The target is the Asp23/Gls24 family envelope stress response protein, or possibly one domain of it.

Target sequence: MSAKVTNQYGNIEIDNQVIAQVVYRAAMESYGLVGLAYKSKGIVELLKGENATKGVRVEEVEEDAIAIELYVIIQYGTNISTVANNIIDRVKYVVEKMTGVRVTRIDINVQGIRVK

Starting binder sequence: DEILIFEFFFDDEEELDKVMDEIIKIINKVASKDPDVEVEFDVIIRQDGSMTLELIVNGDGNLAKRLEKAIKKAKKKGKSAFEIVMALIKVLSQ

Computed backbone of the complex, before any changes:
């Protein structure tokens, strides 16, 4: 699936996997984020390497607009809401700056807290 | 065994963070005290400032009845989401 940007320069088509990679890299800059997660059969798995973008869901809302869902594990001892809001701010900024696609909604789904 | 799912809405970050601190403590306490009880959570933090906590408890029918009684009592008294979660945590700590 892909997002499309139409502006004064023409049509640009951006693969959702590219967007997911941008989201992942931007999110990992946030203090307190352990990593992205995948939940299957009640088990939360910390995603590594090539699979990291499985913790990012990109939904096309309009031709030039997307919604983003992140599934995360947060470090114990950090303020969960502060970490999540920092991720939201950073991801929105980086995605819009790098892709030109509008980000209308970002949800942070906290799947676990790493305590050790 | 019965699985109970409780959903709570928050718009105050300090309340959610305090509730989550207590939930993490109760998960650790239950894991060491009673292997037949399992407590899990899901939290959604949204760009508009709204937040959802889902509390999932798996236990026996006696625990389920005590939790349901506590939430019904708290709702009848008009308790806030924060106060209701704290009441459930108190039952789980017993």

Every structure and binding effect described here is a computed prediction, not a measurement.

We begin with asparagine in place of Asp17, in the binder's first helix. The aspartate rests against the target's Asn79 and hydrogen-bonds to Asn79, Ser81 and the backbone of Ile80 and Ser81. The variant is predicted to bind far worse, and no reliable bound structure emerges. Asparagine keeps the size but loses the charge. Ile80 and Ser81 begin a target helix, where exposed backbone NH groups welcome a carboxylate, so Asp17 probably acts as a helix cap.

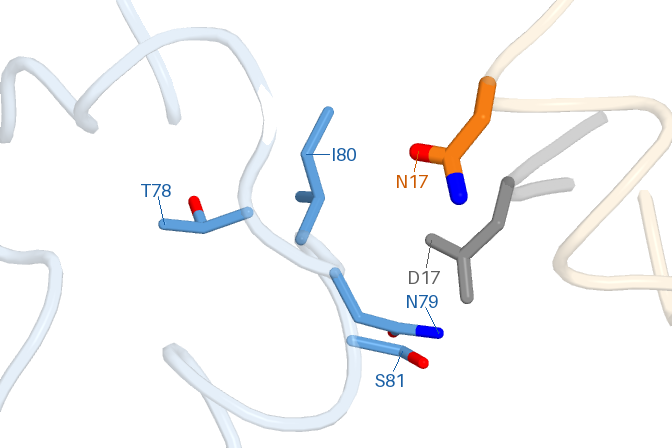
Asparagine in place of Asp17 beside the target's Asn79, Ile80 and Ser81, with the old side chain gray, the new one orange and target residues blue. Throughout, dashed lines are the polar contacts of just the one model drawn; some don't hold up in repeat predictions, and the text doesn't count them.

Round two puts leucine in place of Ile24 and valine in place of Ile45. From the first helix, Ile24 touches the target's Tyr76 and Ile113. From the second strand, Ile45 touches the target's Ile80 and Ala84 and makes a backbone hydrogen bond with Ile108. Given these mutations, the variant is expected to roughly equal the parent, the best design so far, which therefore stays. Leu24 keeps the same partners, and Val45 gives up only Ile80. Both sites appear to tolerate a similar hydrophobic residue.

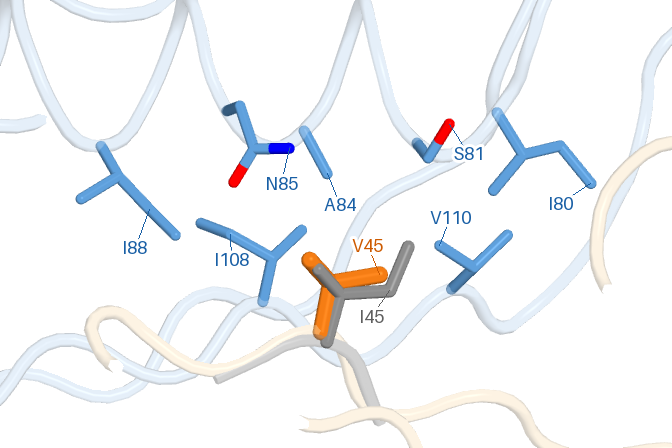
Valine in place of Ile45, with the target's Ile80, Ala84 and Ile108.

Next come glutamate in place of Asp17, the likely cap at the target's Ile80 and Ser81, and lysine in place of Ile45, which lies against Ile80 and Ala84. There is reason to expect far weaker binding. The model finds no dependable pose. A lengthened cap and a charge on a hydrophobic patch could each be harmful, and this round cannot separate them.

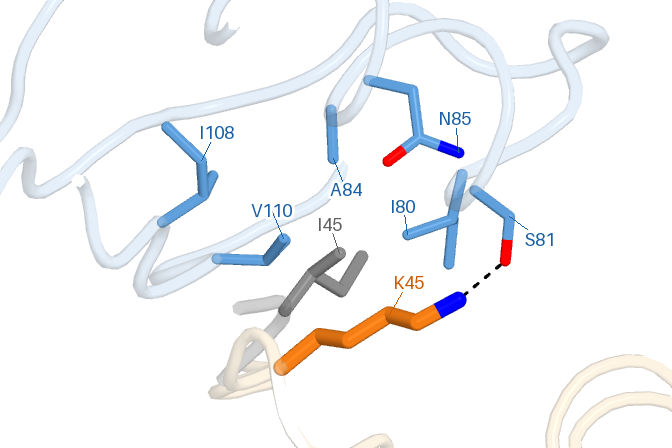
Lysine in place of Ile45, near the target's Ile80, Ala84 and Ile108.

Now take valine in place of Ile45 alone, shortening the side chain that meets the target's Ile80 and Ala84. The computed outcome is essentially flat, and the parent stays. Val45 holds Ala84 and the backbone bond to Ile108 but lets go of Ile80, while the binder's Val43 picks up the target's Val110, perhaps in compensation.

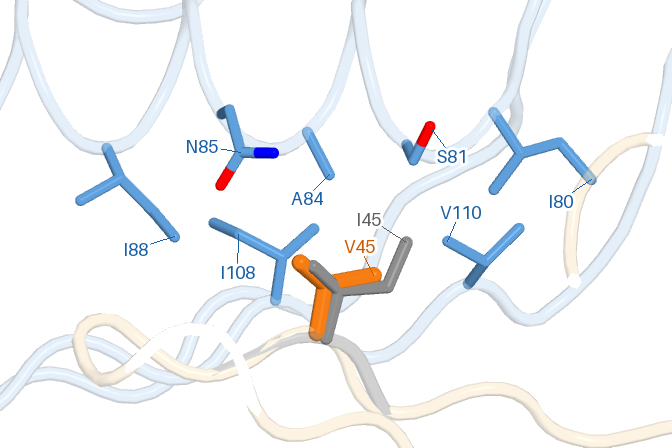
Valine in place of Ile45, among the target's Ile80, Ala84, Ile108 and Val110.

Round five pairs methionine in place of Glu13 with alanine in place of Ile44. Glu13, in the first helix, touches the target's Ser81 and hydrogen-bonds to Asn85, while Ile44, in the second strand, leans on the target's Asp107. The variant is predicted to perform worse than the parent. Met13 retains Ser81 but loses the hydrogen bond, and Ala44 only grazes the target's Ile108 and Asn109. Either loss could be responsible.

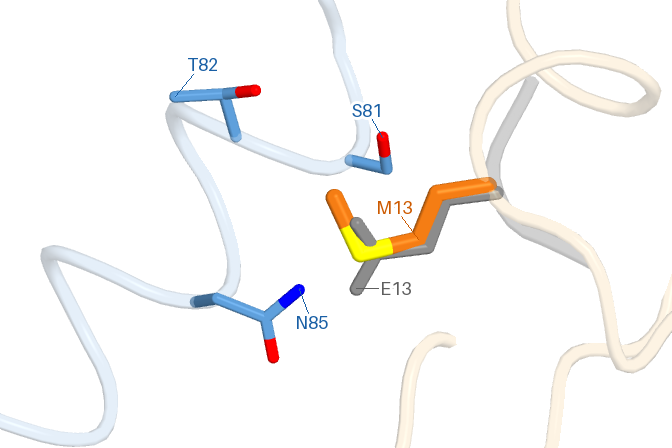
Methionine in place of Glu13, beside the target's Ser81 and Asn85.

Consider serine in place of Asp17, whose carboxylate engages the target's Asn79, Ile80 and Ser81. This variant is predicted to bind far worse, with no trustworthy complex. Serine can hydrogen-bond, but it is short and neutral, so polarity alone seems insufficient here.

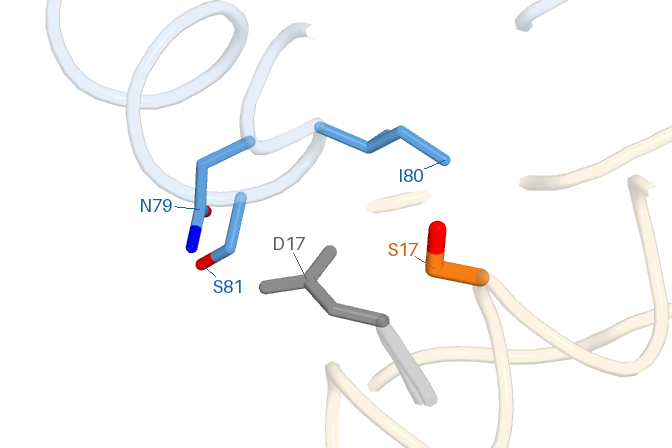
Serine in place of Asp17, facing the target's Asn79, Ile80 and Ser81.

Round seven puts serine in place of Gln47, in the loop after the binder's second strand. The glutamine touches the target's Ile88 and bonds to the backbone of Ile106 through both main chain and side chain. The variant is expected to surpass the parent in binding, and it becomes the new parent. Ser47 preserves those interactions and also nestles against Ile106. A short hydroxyl side chain plausibly makes the same bond with less flexibility to give up.

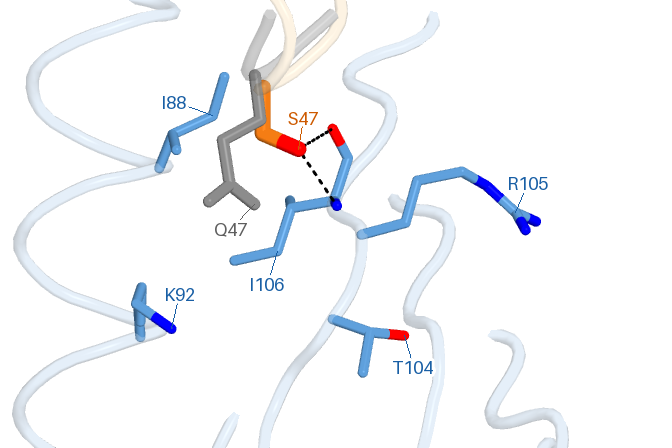
Serine in place of Gln47, with the target's Ile88 and Ile106.

We turn to aspartate in place of Ile45, the binder's contact with the target's Ile80 and Ala84. Binding is expected to be far weaker, and the model cannot place the binder with confidence. Burying a carboxylate against nonpolar side chains is probably too costly, and aspartate is also a poor strand former.

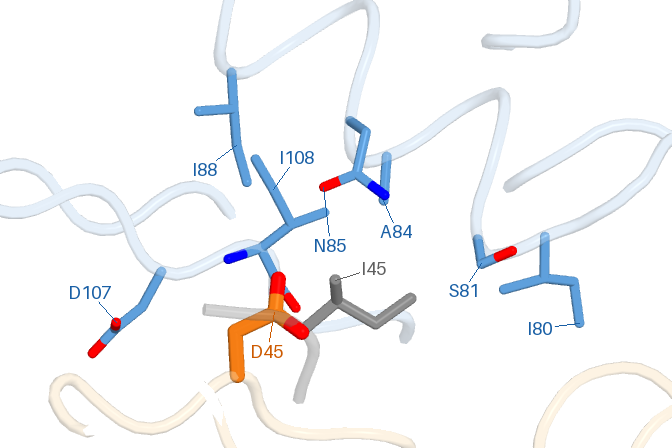
Aspartate in place of Ile45, laid onto the parent's pose near the target's Ile80, Ala84 and Ile108.

Round nine combines isoleucine in place of Asp17 with aspartate in place of Phe41. In this parent, Asp17 touches the target's Asn79 and hydrogen-bonds to Ser81, and Phe41, in the second strand, covers the target's Gly112. The computed outcome is strongly negative for binding, with no credible pose. Isoleucine cannot cap a helix, and aspartate lacks a ring to lay over glycine. Since changes at Asp17 alone have been this damaging, we learn little about Phe41.

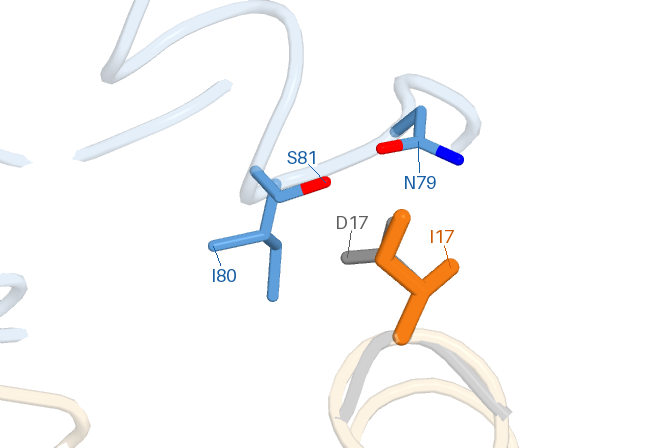
Isoleucine in place of Asp17, laid onto the parent's pose beside the target's Asn79, Ile80 and Ser81.

Next is valine in place of Ile24, which meets the target's Tyr76 and Ile113. This variant is predicted to perform better than the parent and takes over that role. Val24 has the same partners, so the contacts do not explain the gain. The smaller side chain may simply fit more comfortably than isoleucine or leucine.

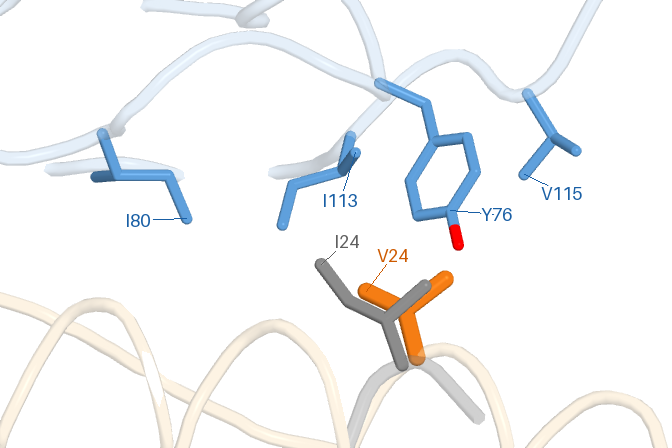
Valine in place of Ile24, with the target's Tyr76 and Ile113.

Round eleven puts isoleucine in place of Val43, a strand residue whose backbone pairs with the target's Val110. The variant is predicted to bind worse. Ile43 keeps the backbone bond and adds side-chain contact with Val110, but the binder's Asp17 no longer rests against the target's Ser81. The extra bulk may nudge the binder out of its preferred position: an added contact need not be a net gain.

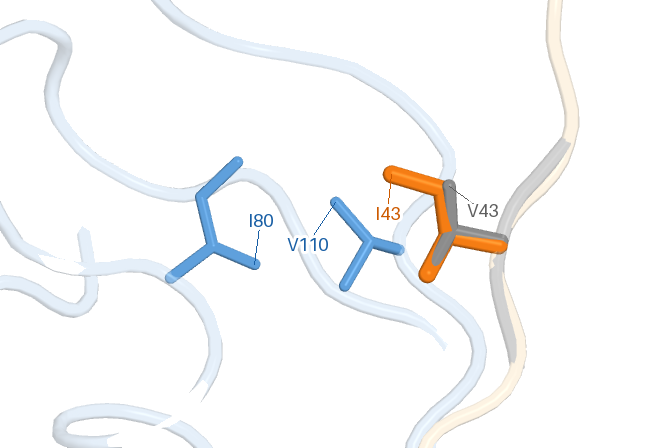
Isoleucine in place of Val43, near the target's Ile80 and Val110.

Now come glutamine in place of Asp42 and leucine in place of Ile45, both in the second strand. Asp42 forms a salt bridge with the target's Lys39, and Ile45 sits on Ile80 and Ala84. The variant is expected to roughly match the parent, which stays. Gln42 loses the bridge and merely brushes the target's Asn109, Val110 and Gln111, while Leu45 keeps its partners and adds Ser81. Either both mutations matter little or their effects cancel.

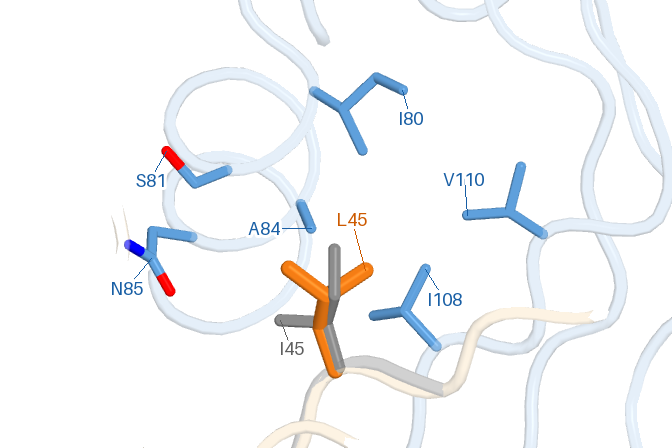
Leucine in place of Ile45, with the target's Ile80, Ser81 and Ala84.

Round thirteen tests glutamate in place of Asp17 by itself. The aspartate touches the target's Asn79 and Ser81 and hydrogen-bonds to Ser81 and the backbone of Ile80 and Ser81. There is reason to expect far weaker binding. Glu17 keeps the hydrogen bonds but leans on Ile80 instead of Ser81. Elsewhere, the binder's Ile45 gains the target's Ser81, and its Val24 loses Ile113. The extra methylene probably displaces the binder, suggesting that the cap needs aspartate's length as well as its charge.

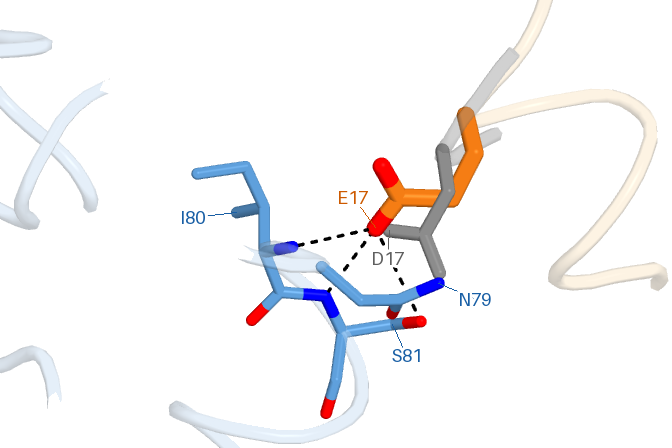
Glutamate in place of Asp17, at the target's Asn79, Ile80 and Ser81.

Consider tyrosine in place of Lys25, a first-helix residue that only skims the target's Tyr76. The computed effect on binding is about nil, and the parent is retained. Tyr25 finds no lasting partner on the target, so the position seems to lie outside the working interface.

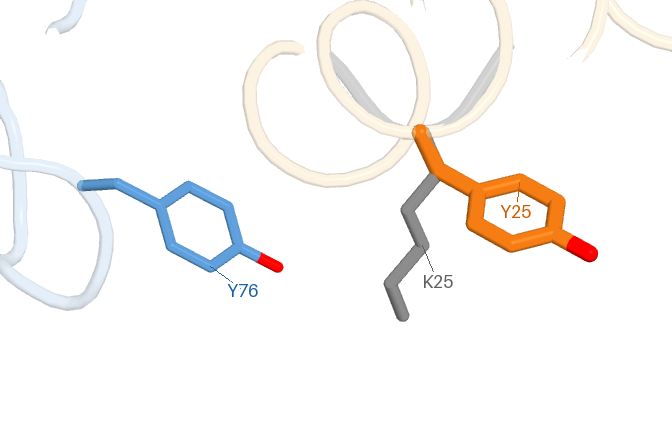
Tyrosine in place of Lys25, shown with the target's Tyr76.

Round fifteen puts leucine in place of Glu13, which touches the target's Ser81 and hydrogen-bonds to Asn85. The variant is predicted to perform far worse than the parent. Leu13 keeps Ser81 but loses the bond. The binder's Asp17 also loses its packing against Ser81, and Val24 parts from the target's Ile113. A bulky nonpolar group on this polar spot may unsettle the whole binder helix.

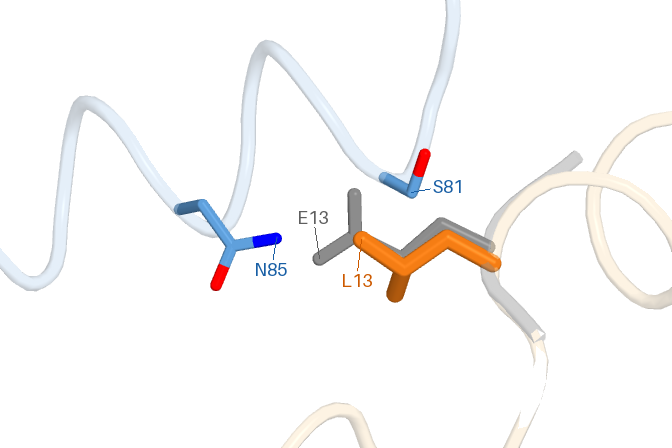
Leucine in place of Glu13, beside the target's Ser81 and Asn85.

Next we have serine in place of Asp1 and asparagine in place of Asp42. Asp1, at the binder's N-terminus, has no stable target contact, while Asp42 is salt-bridged to the target's Lys39. The variant is predicted to bind better and becomes the parent. Ser1 stays clear of the target, and Asn42 holds Lys39 through a hydrogen bond. The salt bridge thus looks dispensable, but the contacts do not account for the gain, and neither mutation can be credited alone.

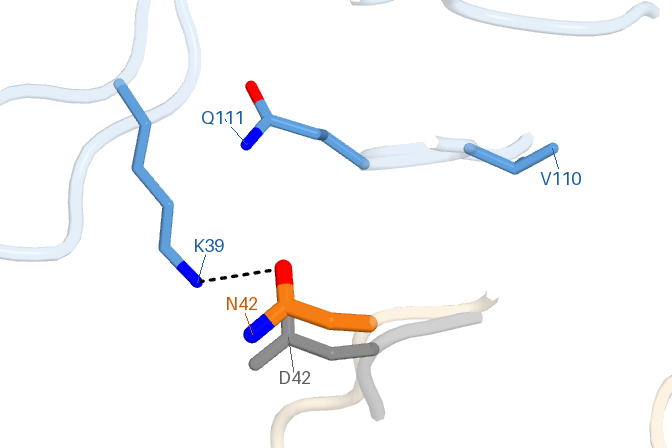
Asparagine in place of Asp42, with the target's Lys39, Val110 and Gln111.

Round seventeen puts aspartate in place of Glu40, a second-strand residue in only faint contact with the target's Lys39. The variant is expected to bind about as well as the parent and is not carried forward. Asp40 forms a salt bridge with Lys39, and the backbone of the binder's Phe41 gains a hydrogen bond to the same lysine. Water may compete well enough for these groups that the new bonds yield little.

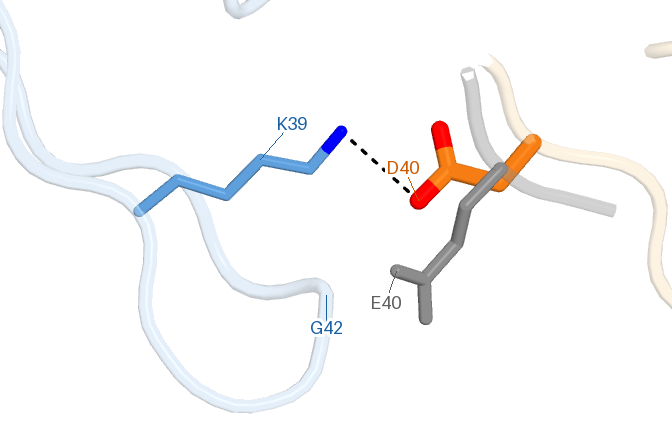
Aspartate in place of Glu40, near the target's Lys39 and Gly42.

Now take proline in place of Glu13 with methionine in place of Asn28, both in the first helix. Glu13 engages the target's Ser81 and Asn85, whereas Asn28 scarcely reaches Val115. There is reason to expect stronger binding, and this variant becomes the parent. Met28 settles against Val115, plausibly extending the hydrophobic contact. Pro13 only brushes Ser81, and proline is often comfortable in a helix's first turn. We cannot divide the credit, but the bond to Asn85 appears unnecessary, so the trouble with leucine more likely came from its bulk.

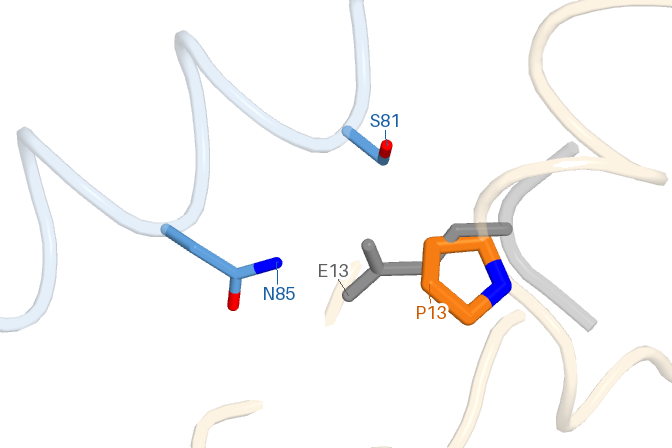
Proline in place of Glu13, shown with the target's Ser81 and Asn85.

Round nineteen puts alanine in place of Ser47, which touches the target's Ile88 and Ile106 and bonds to the Ile106 backbone through main chain and side chain. The computed outcome is negative for binding, so serine stays. Ala47 retains only the main-chain bond. Smallness alone is apparently not enough: the hydroxyl seems to secure this end of the strand.

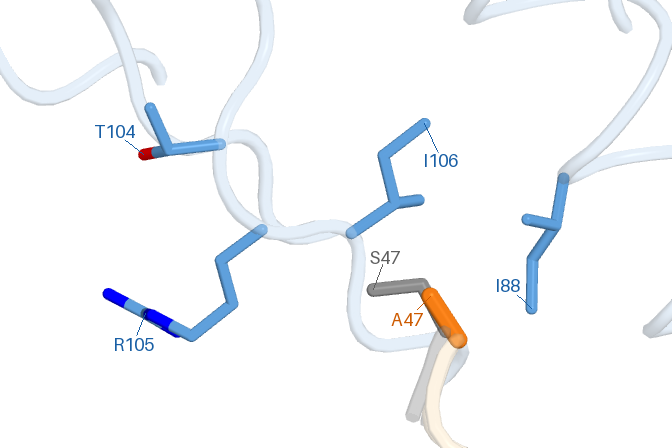
Alanine in place of Ser47, near the target's Ile88 and Ile106.

The best design overall is the parent from round eighteen, carrying Ser1, Pro13, Val24, Met28, Asn42 and Ser47. It is predicted to bind far better than the starting binder, and its modelled interface is confident.

Final binder sequence: SEILIFEFFFDDPEELDKVMDEIVKIIMKVASKDPDVEVEFNVIIRSDGSMTLELIVNGDGNLAKRLEKAIKKAKKKGKSAFEIVMALIKVLSQ

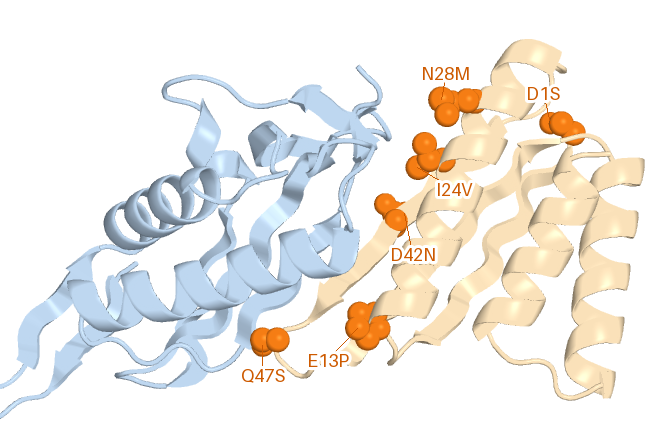
The final complex, with the target pale blue, the binder pale orange and the side chains that differ from the start as orange spheres.

What does this target want? Above all, the predictions favor aspartate at binder position 17, apparently capping the target helix at Ile80 and Ser81. Neutral or longer substitutes should be avoided. They also favor a binder strand paired with the target's own, through backbone bonds from positions 43, 45 and 47 to Val110, Ile108 and Ile106. Along that strand, valine suits position 43 better than isoleucine, position 45 takes isoleucine, valine or leucine but should stay uncharged, and position 47 does best with a small hydrogen-bonding serine.

Nonpolar side chains complete the modelled interface. The binder's Val24, preferred to isoleucine, meets the target's Tyr76 and Ile113. Its Met20 lies on Ile80, Met28 on Val115, Phe41 on Gly112 and Ile113, and Ile44 on Asp107, though none of these was tested alone. The predictions argue against a bulky hydrophobic residue at binder position 13 and show little reward for an aromatic ring at position 25. Near the target's Lys39, a neutral hydrogen-bonding partner such as the binder's Asn42 appears to be enough.